# Shaping a minibinder against a MerR family regulator

The surface this binder covers is mostly helical, a stretch of leucines and isoleucines interspersed with polar and charged side chains. It belongs to a bacterial MerR family transcriptional regulator, and the sequence here may be just one domain of it.

Target sequence: MEENMLIGEVCRQAGCTPRTVRHYETEKIIVPIIVTQSGRKLYSKDSVLIILTVRLLKRLGYSLKDIRKIINLTKSRDTKHRRLTKRIRKMLSESLSSIDSELELLTGSRHKIADLLVKTEKCQSCSAADCKECCELKGLRTLGLLGG

The starting minibinder, 76 residues long: SDFDDIDWDNLSAEELERRVDRLSKEEFRELFRAALKSGKLSPEQLQVFLEHMLKNFSPPEIAGFAIMILYQIHNN

This is the structural model for those sequences.
């Protein structure tokens, strides 16, 4: 019952600064469980796990706004485990969609490079003195890879 | 789990760091799950786990750890 922590102990356990804890408190990500009459704030051990979760989710690119929504679902006392799971699945789906978009861009770049390799392969055995007139290099001229 | 018998109270962060550096990714996940279940992690031990995750795991794998922690918090 009295294993509550002052902000200094939270910071030491979570590997963060007091400024970070105060910021998360302002954002309602962390809430002290007791505020004494002297104004001292005490935090539960869950606060350390919450801070760790925030650090991991920030590494993944989530905003503090989105992180707060997820943390608030974990604090719910009702039996709606499925609401937390649904939010997590939404996060994973958004991450997958972002990855798919990057793959599409990279695939397009790969095709362009592969095409250039095919087109320039014939240049290694070409006896022409001037590449400006070569129909095989039209794509290179479009890209500005050949002078003139 | 092979890690259910760990004496967390007497495991230094330095020794934990050496242990995690020798583990496969699957073994690390099982160790972290056991550590969360124990409820006994010191701040130094938590930092070892966090640093190892951020250094050695991909974003989807880091998401897996975040999910593990979120369910632990939810079920407390």
């Amino acid at each position: 019952m009295e294993e509550n922590m002052l902000i200094g102990e939270v910071c030491r356990q979570a590997g963060c600064t007091p400024r970070t804890v105060r910021h998360y408190e302002t954002e309602k990500i962390i809430v002290p469980i007791i505020v004494t009459q002297s104004g001292r704030k005490l935090y539960s051990k869950d606060s350390v796990l919450i801070i760790l979760t925030v650090r991991l989710l920030k590494r993944l690119g989530y905003s503090l706004k989105d992180i707060r929504k997820i943390i608030n679902l974990t604090k719910s006392r009702d039996t709606k485990h499925r609401r937390l799971t649904k939010r997590i699945r939404k996060m994973l789906s958004e991450s997958l969609s972002s990855i798919d978009s990057e793959l599409e861009l990279l695939t397009g770049s790969r095709h362009k490079i592969a095409d250039l390799l095919v087109k320039t392969e014939k240049c290694q055995s070409c006896s022409a003195a001037d590449c400006k007139e070569c129909c095989e290099l039209k794509g290179l001229r479009t890209l500005g890879l050949l002078g003139g | 789990s092979d890690f259910d018998d760990i004496d967390w109270d007497n495991l230094s962060a330095e020794e934990l760091e050496r242990r995690v550096d020798r583990l496969s990714k699957e073994e690390f996940r099982e160790l972290f799950r056991a550590a969360l279940k124990s409820g006994k992690l010191s701040p130094e031990q938590l930092q070892v786990f966090l640093e190892h995750m951020l250094k050695n795991f991909s974003p989807p794998e880091i998401a897996g750890f975040a999910i593990m922690i979120l369910y632990q918090i939810h079920n407390n």

Nothing here is measured: every structure and every effect on binding is a computed prediction. Each candidate is made from the best design so far and compared with it.

## Pro59→Ser

Problem: What does Pro59→Ser do in the binder's helix 4?

Solution: Predicted binding is essentially unchanged. Proline and serine both only graze the target's Leu60, so little seems to depend on the ring. The starting design stays.

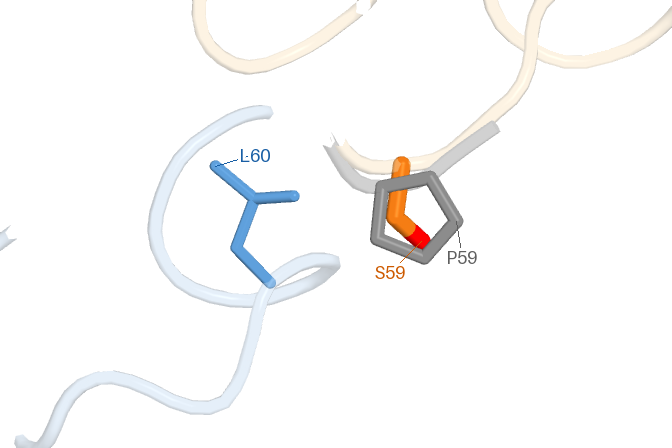
Pro59→Ser beside target Leu60, with the old side chain gray, the new one orange and the target residue blue. Here and below, any dashes link polar atoms that lie close in one sampled model; only those that persist from model to model count as bonds in the text.

## Ile69→Thr

Problem: How does the smaller, more polar side chain of Ile69→Thr fare in helix 4?

Solution: It brings a large predicted gain and is carried forward. Isoleucine rests against the target's Leu49 and Leu52, whereas threonine just brushes Thr53. The binder shifts, moving its Pro43 from target Arg12 and Gln13 onto Lys45, Val48 and Leu49. The benefit may come from this new seating, since threonine itself touches so little.

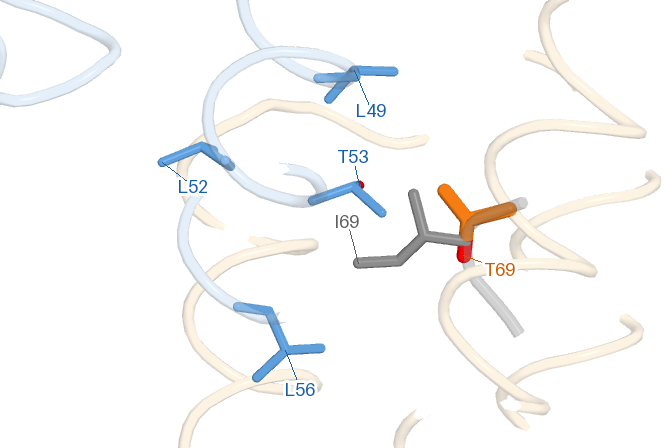
Ile69→Thr with target Leu49, Leu52, Thr53 and Leu56.

## His74→Thr

Problem: What follows from His74→Thr, near the end of helix 4?

Solution: Predicted affinity is lower. Histidine hydrogen-bonds to the target's Thr74 and leans on Lys75, while threonine meets Lys80 instead. The binder's Pro43 also slips back toward target Gln13, suggesting that histidine helps hold the whole pose.

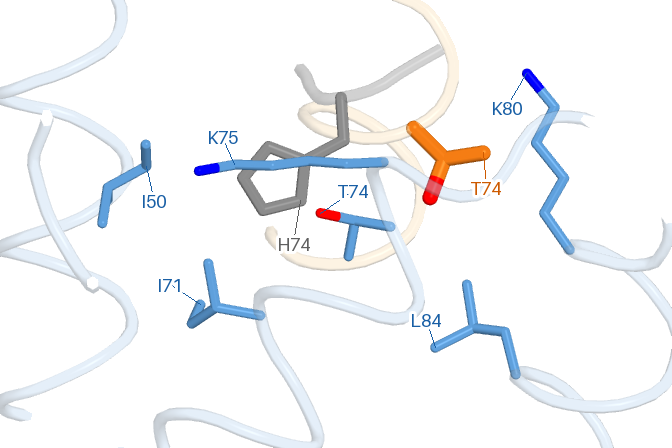
His74→Thr near target Thr74, Lys75 and Lys80.

## Ile67→Tyr

Problem: Does an aromatic ring, through Ile67→Tyr, suit the middle of helix 4?

Solution: The candidate is predicted to bind worse. Tyrosine keeps the contact with target Ile88 and adds a hydrogen bond to Thr85, but the pose shifts and the binder's Leu41 loses its backbone hydrogen bond to target Lys45. Accommodating the ring apparently costs more than it returns.

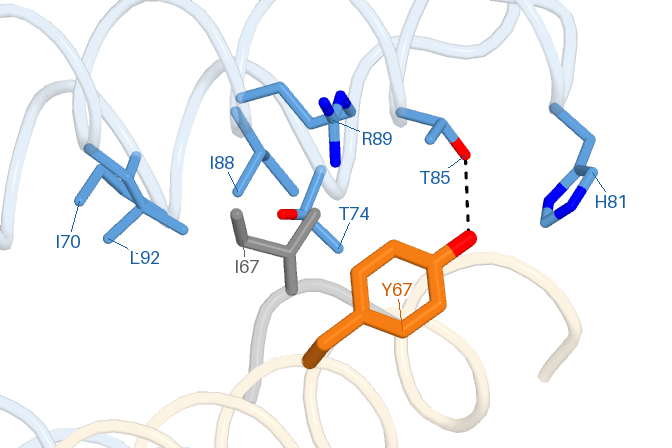
Ile67→Tyr with target Thr85, Ile88 and their neighbours.

## Leu70→Met

Problem: What happens when Leu70→Met puts a more flexible side chain on helix 4?

Solution: Predicted binding is reduced. Leucine nestles among the target's Ile50, Thr53, Ile71 and Thr74. Methionine retains only Thr74 of these and reaches toward Ile88 and Met91. Both side chains are hydrophobic, so shape probably makes the difference.

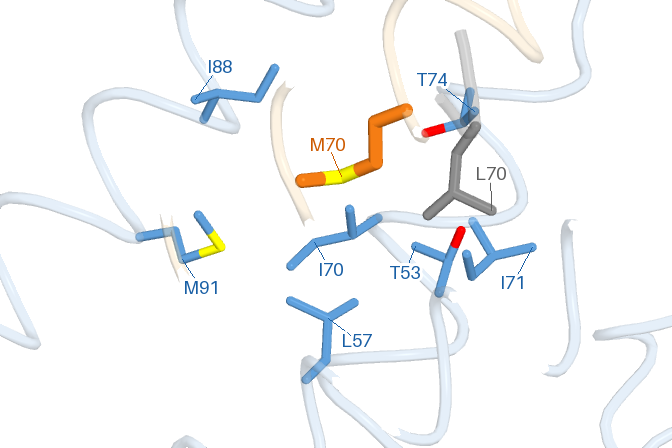
Leu70→Met among target Thr53, Ile71, Thr74, Ile88 and Met91.

## Ile67→Leu

Problem: Does swapping isomers in helix 4, Ile67→Leu, matter?

Solution: It does, with a predicted loss. Either residue touches target Ile88, but the binder moves, its Pro43 leaving target Leu49 and its Leu54 leaving target Leu56. Together with the tyrosine result, this suggests that isoleucine's particular shape helps position the helix.

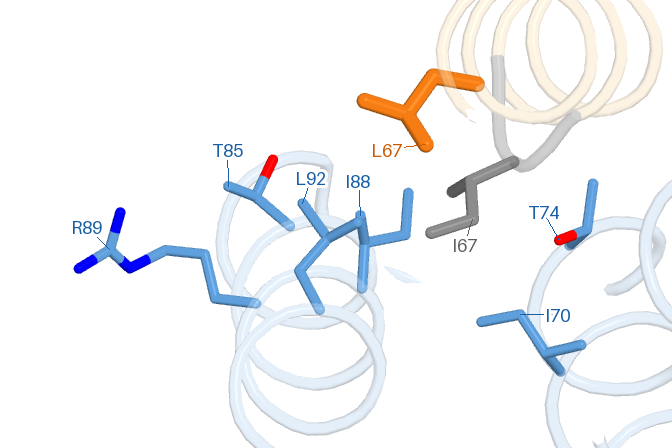
Ile67→Leu near target Thr85, Ile88 and Leu92.

## Asn75→His

Problem: How does Asn75→His affect the tip of helix 4?

Solution: Predicted affinity is higher, making this the best design so far. Histidine preserves asparagine's hydrogen bond to the backbone of target Thr74, adds one to the backbone of Ser76 and lies against Lys75. A polar ring plausibly suits this spot, where a target helix gives way to a loop and backbone groups are available.

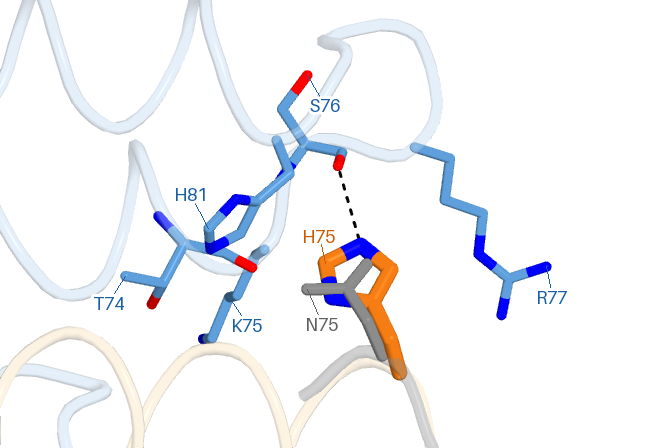
Asn75→His with target Thr74, Lys75, Ser76 and Arg77.

## Lys40→Glu/Pro60→Arg

Problem: What comes of Lys40→Glu/Pro60→Arg, in a binder loop and helix 4 respectively?

Solution: The pair gives a large predicted loss. Lysine lightly touches target Lys45, while glutamate finds no lasting partner. Arginine, like proline, contacts target Leu96. The binder's Leu41 and Pro43 both lose hold of target Lys45, which may explain the result, though neither substitution can be blamed individually.

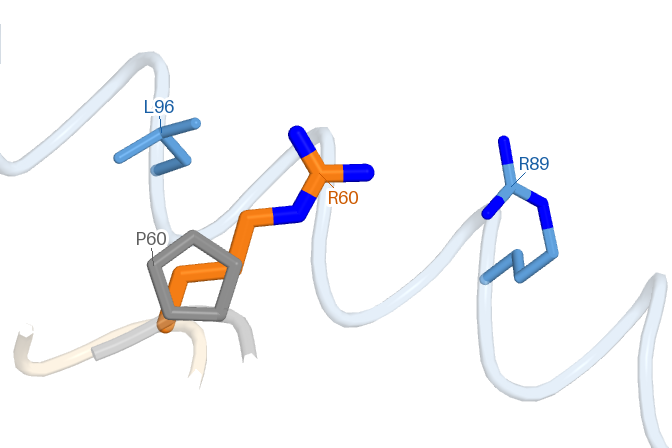
Pro60→Arg near target Arg89 and Leu96.

## Leu70→Glu

Problem: How does helix 4 respond to the negative charge of Leu70→Glu?

Solution: Predicted binding is greatly reduced. The binder cannot be placed reliably, so there are no new contacts to interpret. A likely cause is the cost of burying a carboxylate where leucine meets target Ile50 and Ile71.

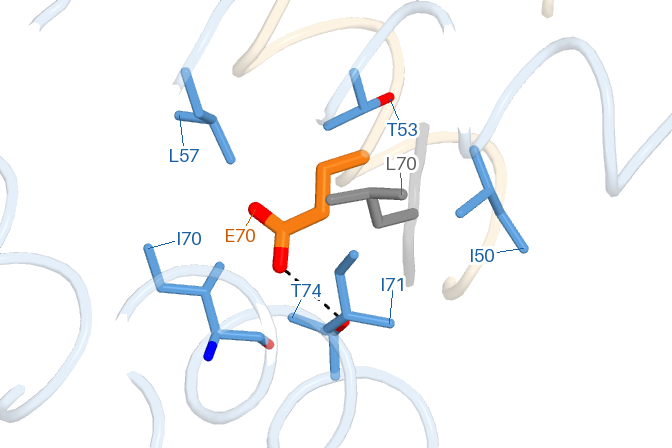
Leu70→Glu with target Ile50, Thr53, Ile71 and Thr74.

## Pro43→Tyr

Problem: What does Pro43→Tyr do in helix 3?

Solution: Predicted affinity is much lower. Proline fits against the target's Lys45, Val48 and Leu49, but tyrosine lies against Gln13 and Leu52. The binder's Leu70 also loses target Ile50, so the larger ring seems to disturb the fit well beyond its own site.

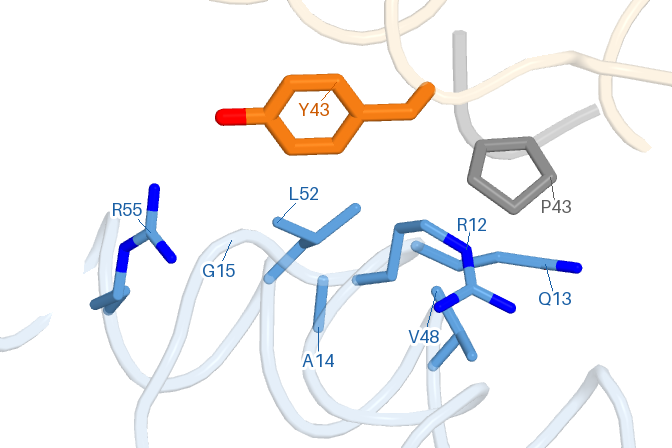
Pro43→Tyr near target Gln13, Val48 and Leu52.

## Pro43→Asp

Problem: And what of a small, charged residue there, Pro43→Asp?

Solution: This candidate is predicted to bind far worse, and its modelled position is uncertain. Aspartate might seem a partner for target Lys45, but it is probably a poor match for the nonpolar Val48 and Leu49 that proline covers.

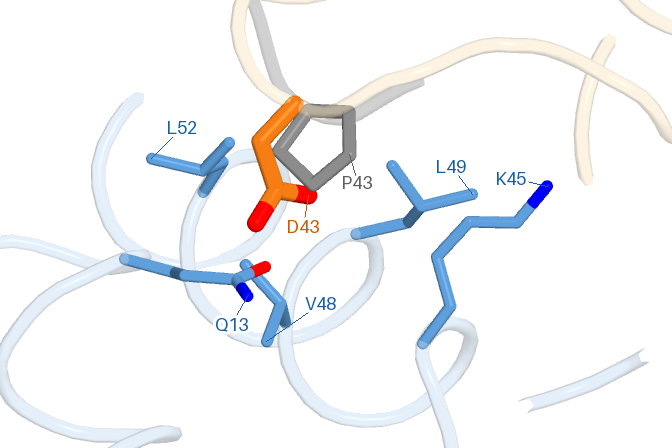
Pro43→Asp laid onto the earlier design's pose, beside target Lys45, Val48 and Leu49.

## Pro43→Asp/Thr69→Ser

Problem: Does the picture change with Pro43→Asp/Thr69→Ser, which also trims helix 4?

Solution: The predicted loss is again large. In a shifted pose, aspartate meets target Gln13 and Val48, and serine settles against Thr53. The binder's Leu70 and Ile73 lose target Ile50 and Asp46, respectively. Aspartate alone already causes a large predicted loss, and serine does not rescue it.

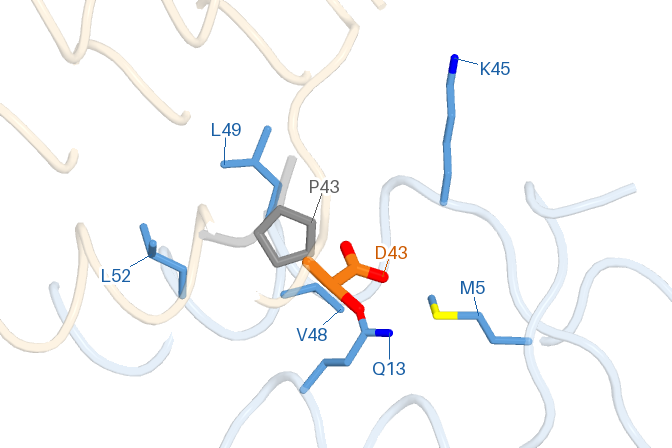
Pro43→Asp in the paired substitution, with target Gln13, Lys45 and Val48.

## Ile73→Tyr

Problem: How does Ile73→Tyr fare, late in helix 4?

Solution: Predicted binding is sharply reduced. Isoleucine spans the target's Asp46, Leu49 and Ile50, while tyrosine keeps only Leu49. The binder's His74 and His75 lose their respective hydrogen bonds to target Thr74 and Ser76, as though the ring dislodges the end of the helix.

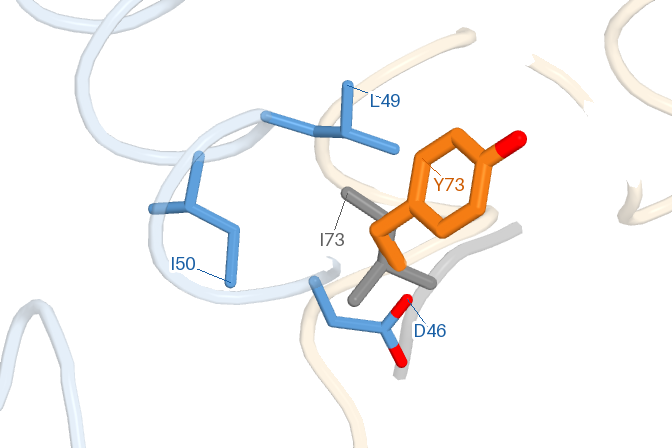
Ile73→Tyr with target Asp46, Leu49 and Ile50.

## Pro59→Met

Problem: What does the longer reach of Pro59→Met do early in helix 4?

Solution: Predicted affinity is lower. Methionine engages target Leu60 more fully than proline and reaches Ile99, while the binder's His75 loses target Lys75. The contacts do not clearly explain the result, although serine's neutrality points to added bulk more than to the missing proline.

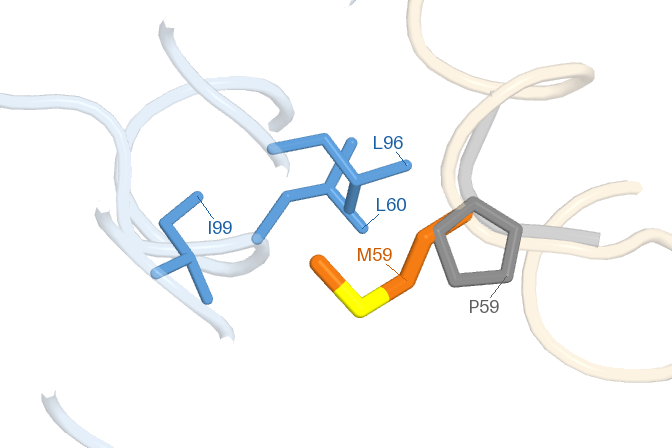
Pro59→Met near target Leu60, Leu96 and Ile99.

## Leu50→Asn/Ala63→Leu

Problem: What results from Leu50→Asn/Ala63→Leu, in helices 3 and 4 respectively?

Solution: Predicted binding is improved, and both substitutions are carried forward. Binder position 50 trades target Leu52 for Leu56. Leucine at 63 keeps alanine's contact with target Tyr62 and extends to Leu92. Target Arg59 also gains a salt bridge with the binder's Glu51 and a contact with its Leu54. Extra hydrophobic burial and charge pairing could both help, but neither substitution is tested alone.

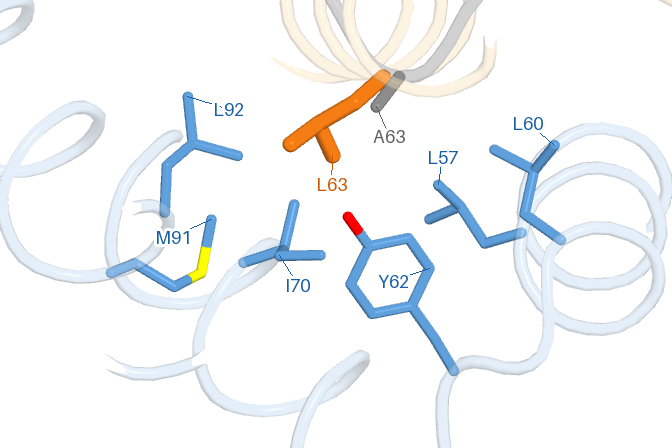
Ala63→Leu among target Leu57, Leu60, Tyr62 and Leu92.

## Leu41→Val

Problem: Does shortening a loop side chain with Leu41→Val make a difference?

Solution: Predicted affinity is about the same, so leucine stays. Both residues hydrogen-bond to target Lys45 through their backbone, which presumably makes the side chain less important.

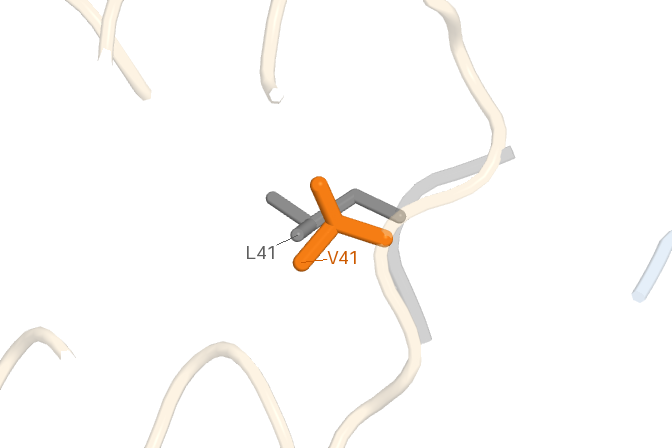
Leu41→Val, with no target residue near enough to draw.

## Gln47→Glu

Problem: What does the added charge of Gln47→Glu do in helix 3?

Solution: There is no clear predicted gain or loss, and glutamine is retained. These similarly shaped side chains both lie against target Leu52, and the charge finds no salt bridge.

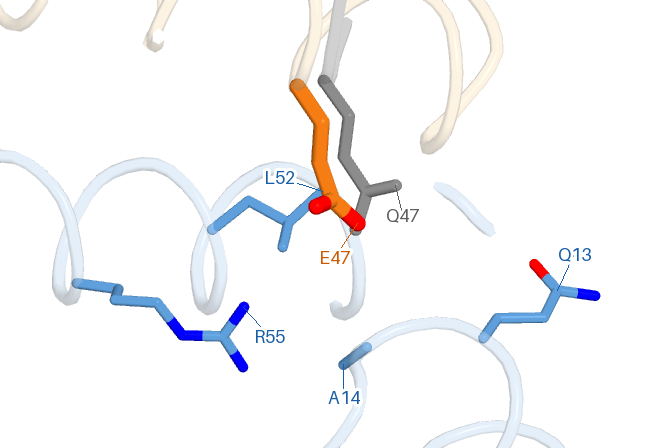
Gln47→Glu near target Gln13, Leu52 and Arg55.

## Met68→Gln

Problem: How does the polar substitution Met68→Gln affect helix 4?

Solution: Predicted binding is effectively unchanged, and methionine remains. Neither residue has a persistent contact with the target, which probably explains the indifference.

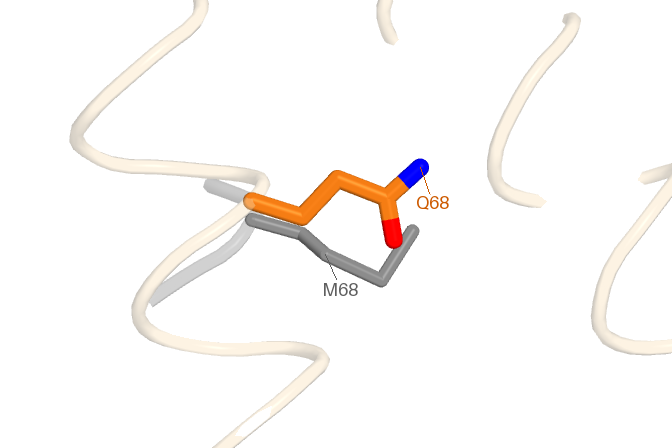
Met68→Gln, with no target residue close enough to show.

## What this target wants from a binder

The best design overall carries Leu50→Asn/Ala63→Leu/Ile69→Thr/Asn75→His. It is predicted to bind far better than the starting design, and its interface is modelled with confidence.

Final sequence: SDFDDIDWDNLSAEELERRVDRLSKEEFRELFRAALKSGKLSPEQLQVFNEHMLKNFSPPEILGFAIMTLYQIHHN

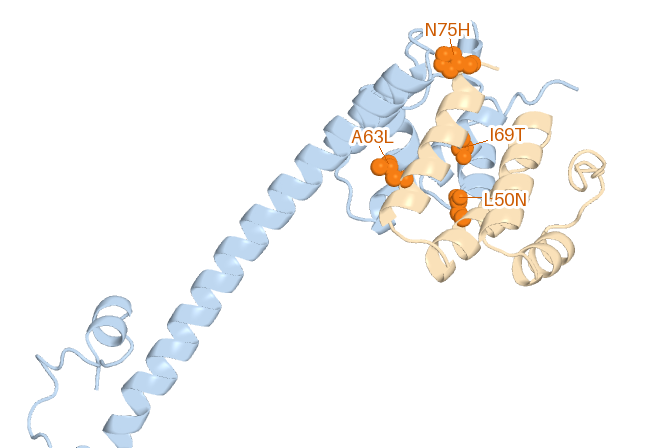
The final complex, with the target pale blue, the binder pale orange and the side chains that differ from the start as orange spheres.

The predictions favor a closely fitted hydrophobic face on binder helix 4. Leu70 sits among target Ile50, Thr53, Ile71 and Thr74; Ile67 meets target Ile88; and Ile73 covers target Leu49 and Ile50. Every replacement tried at these binder positions lowers predicted affinity, even the conservative ones. At position 69, the smaller threonine is strongly favored over isoleucine, apparently because it lets the binder reseat.

At one edge, the predictions favor the binder's compact Pro43 against target Lys45, Val48 and Leu49, beside a backbone hydrogen bond from binder position 41. At the other, they favor the polar rings of binder His74 and His75, hydrogen-bonded around target Thr74 and Ser76. In between, binder Asn50 and Leu63 are favored as a pair.

The substitutions to avoid, by these predictions, are tyrosine at binder positions 43, 67 and 73, negative charge at 43 or 70, methionine at 59, and Lys40→Glu/Pro60→Arg together. Positions 41, 47 and 68 tolerate the modest changes tried. Throughout, a new local contact is worth having only if the rest of the modelled interface stays well seated.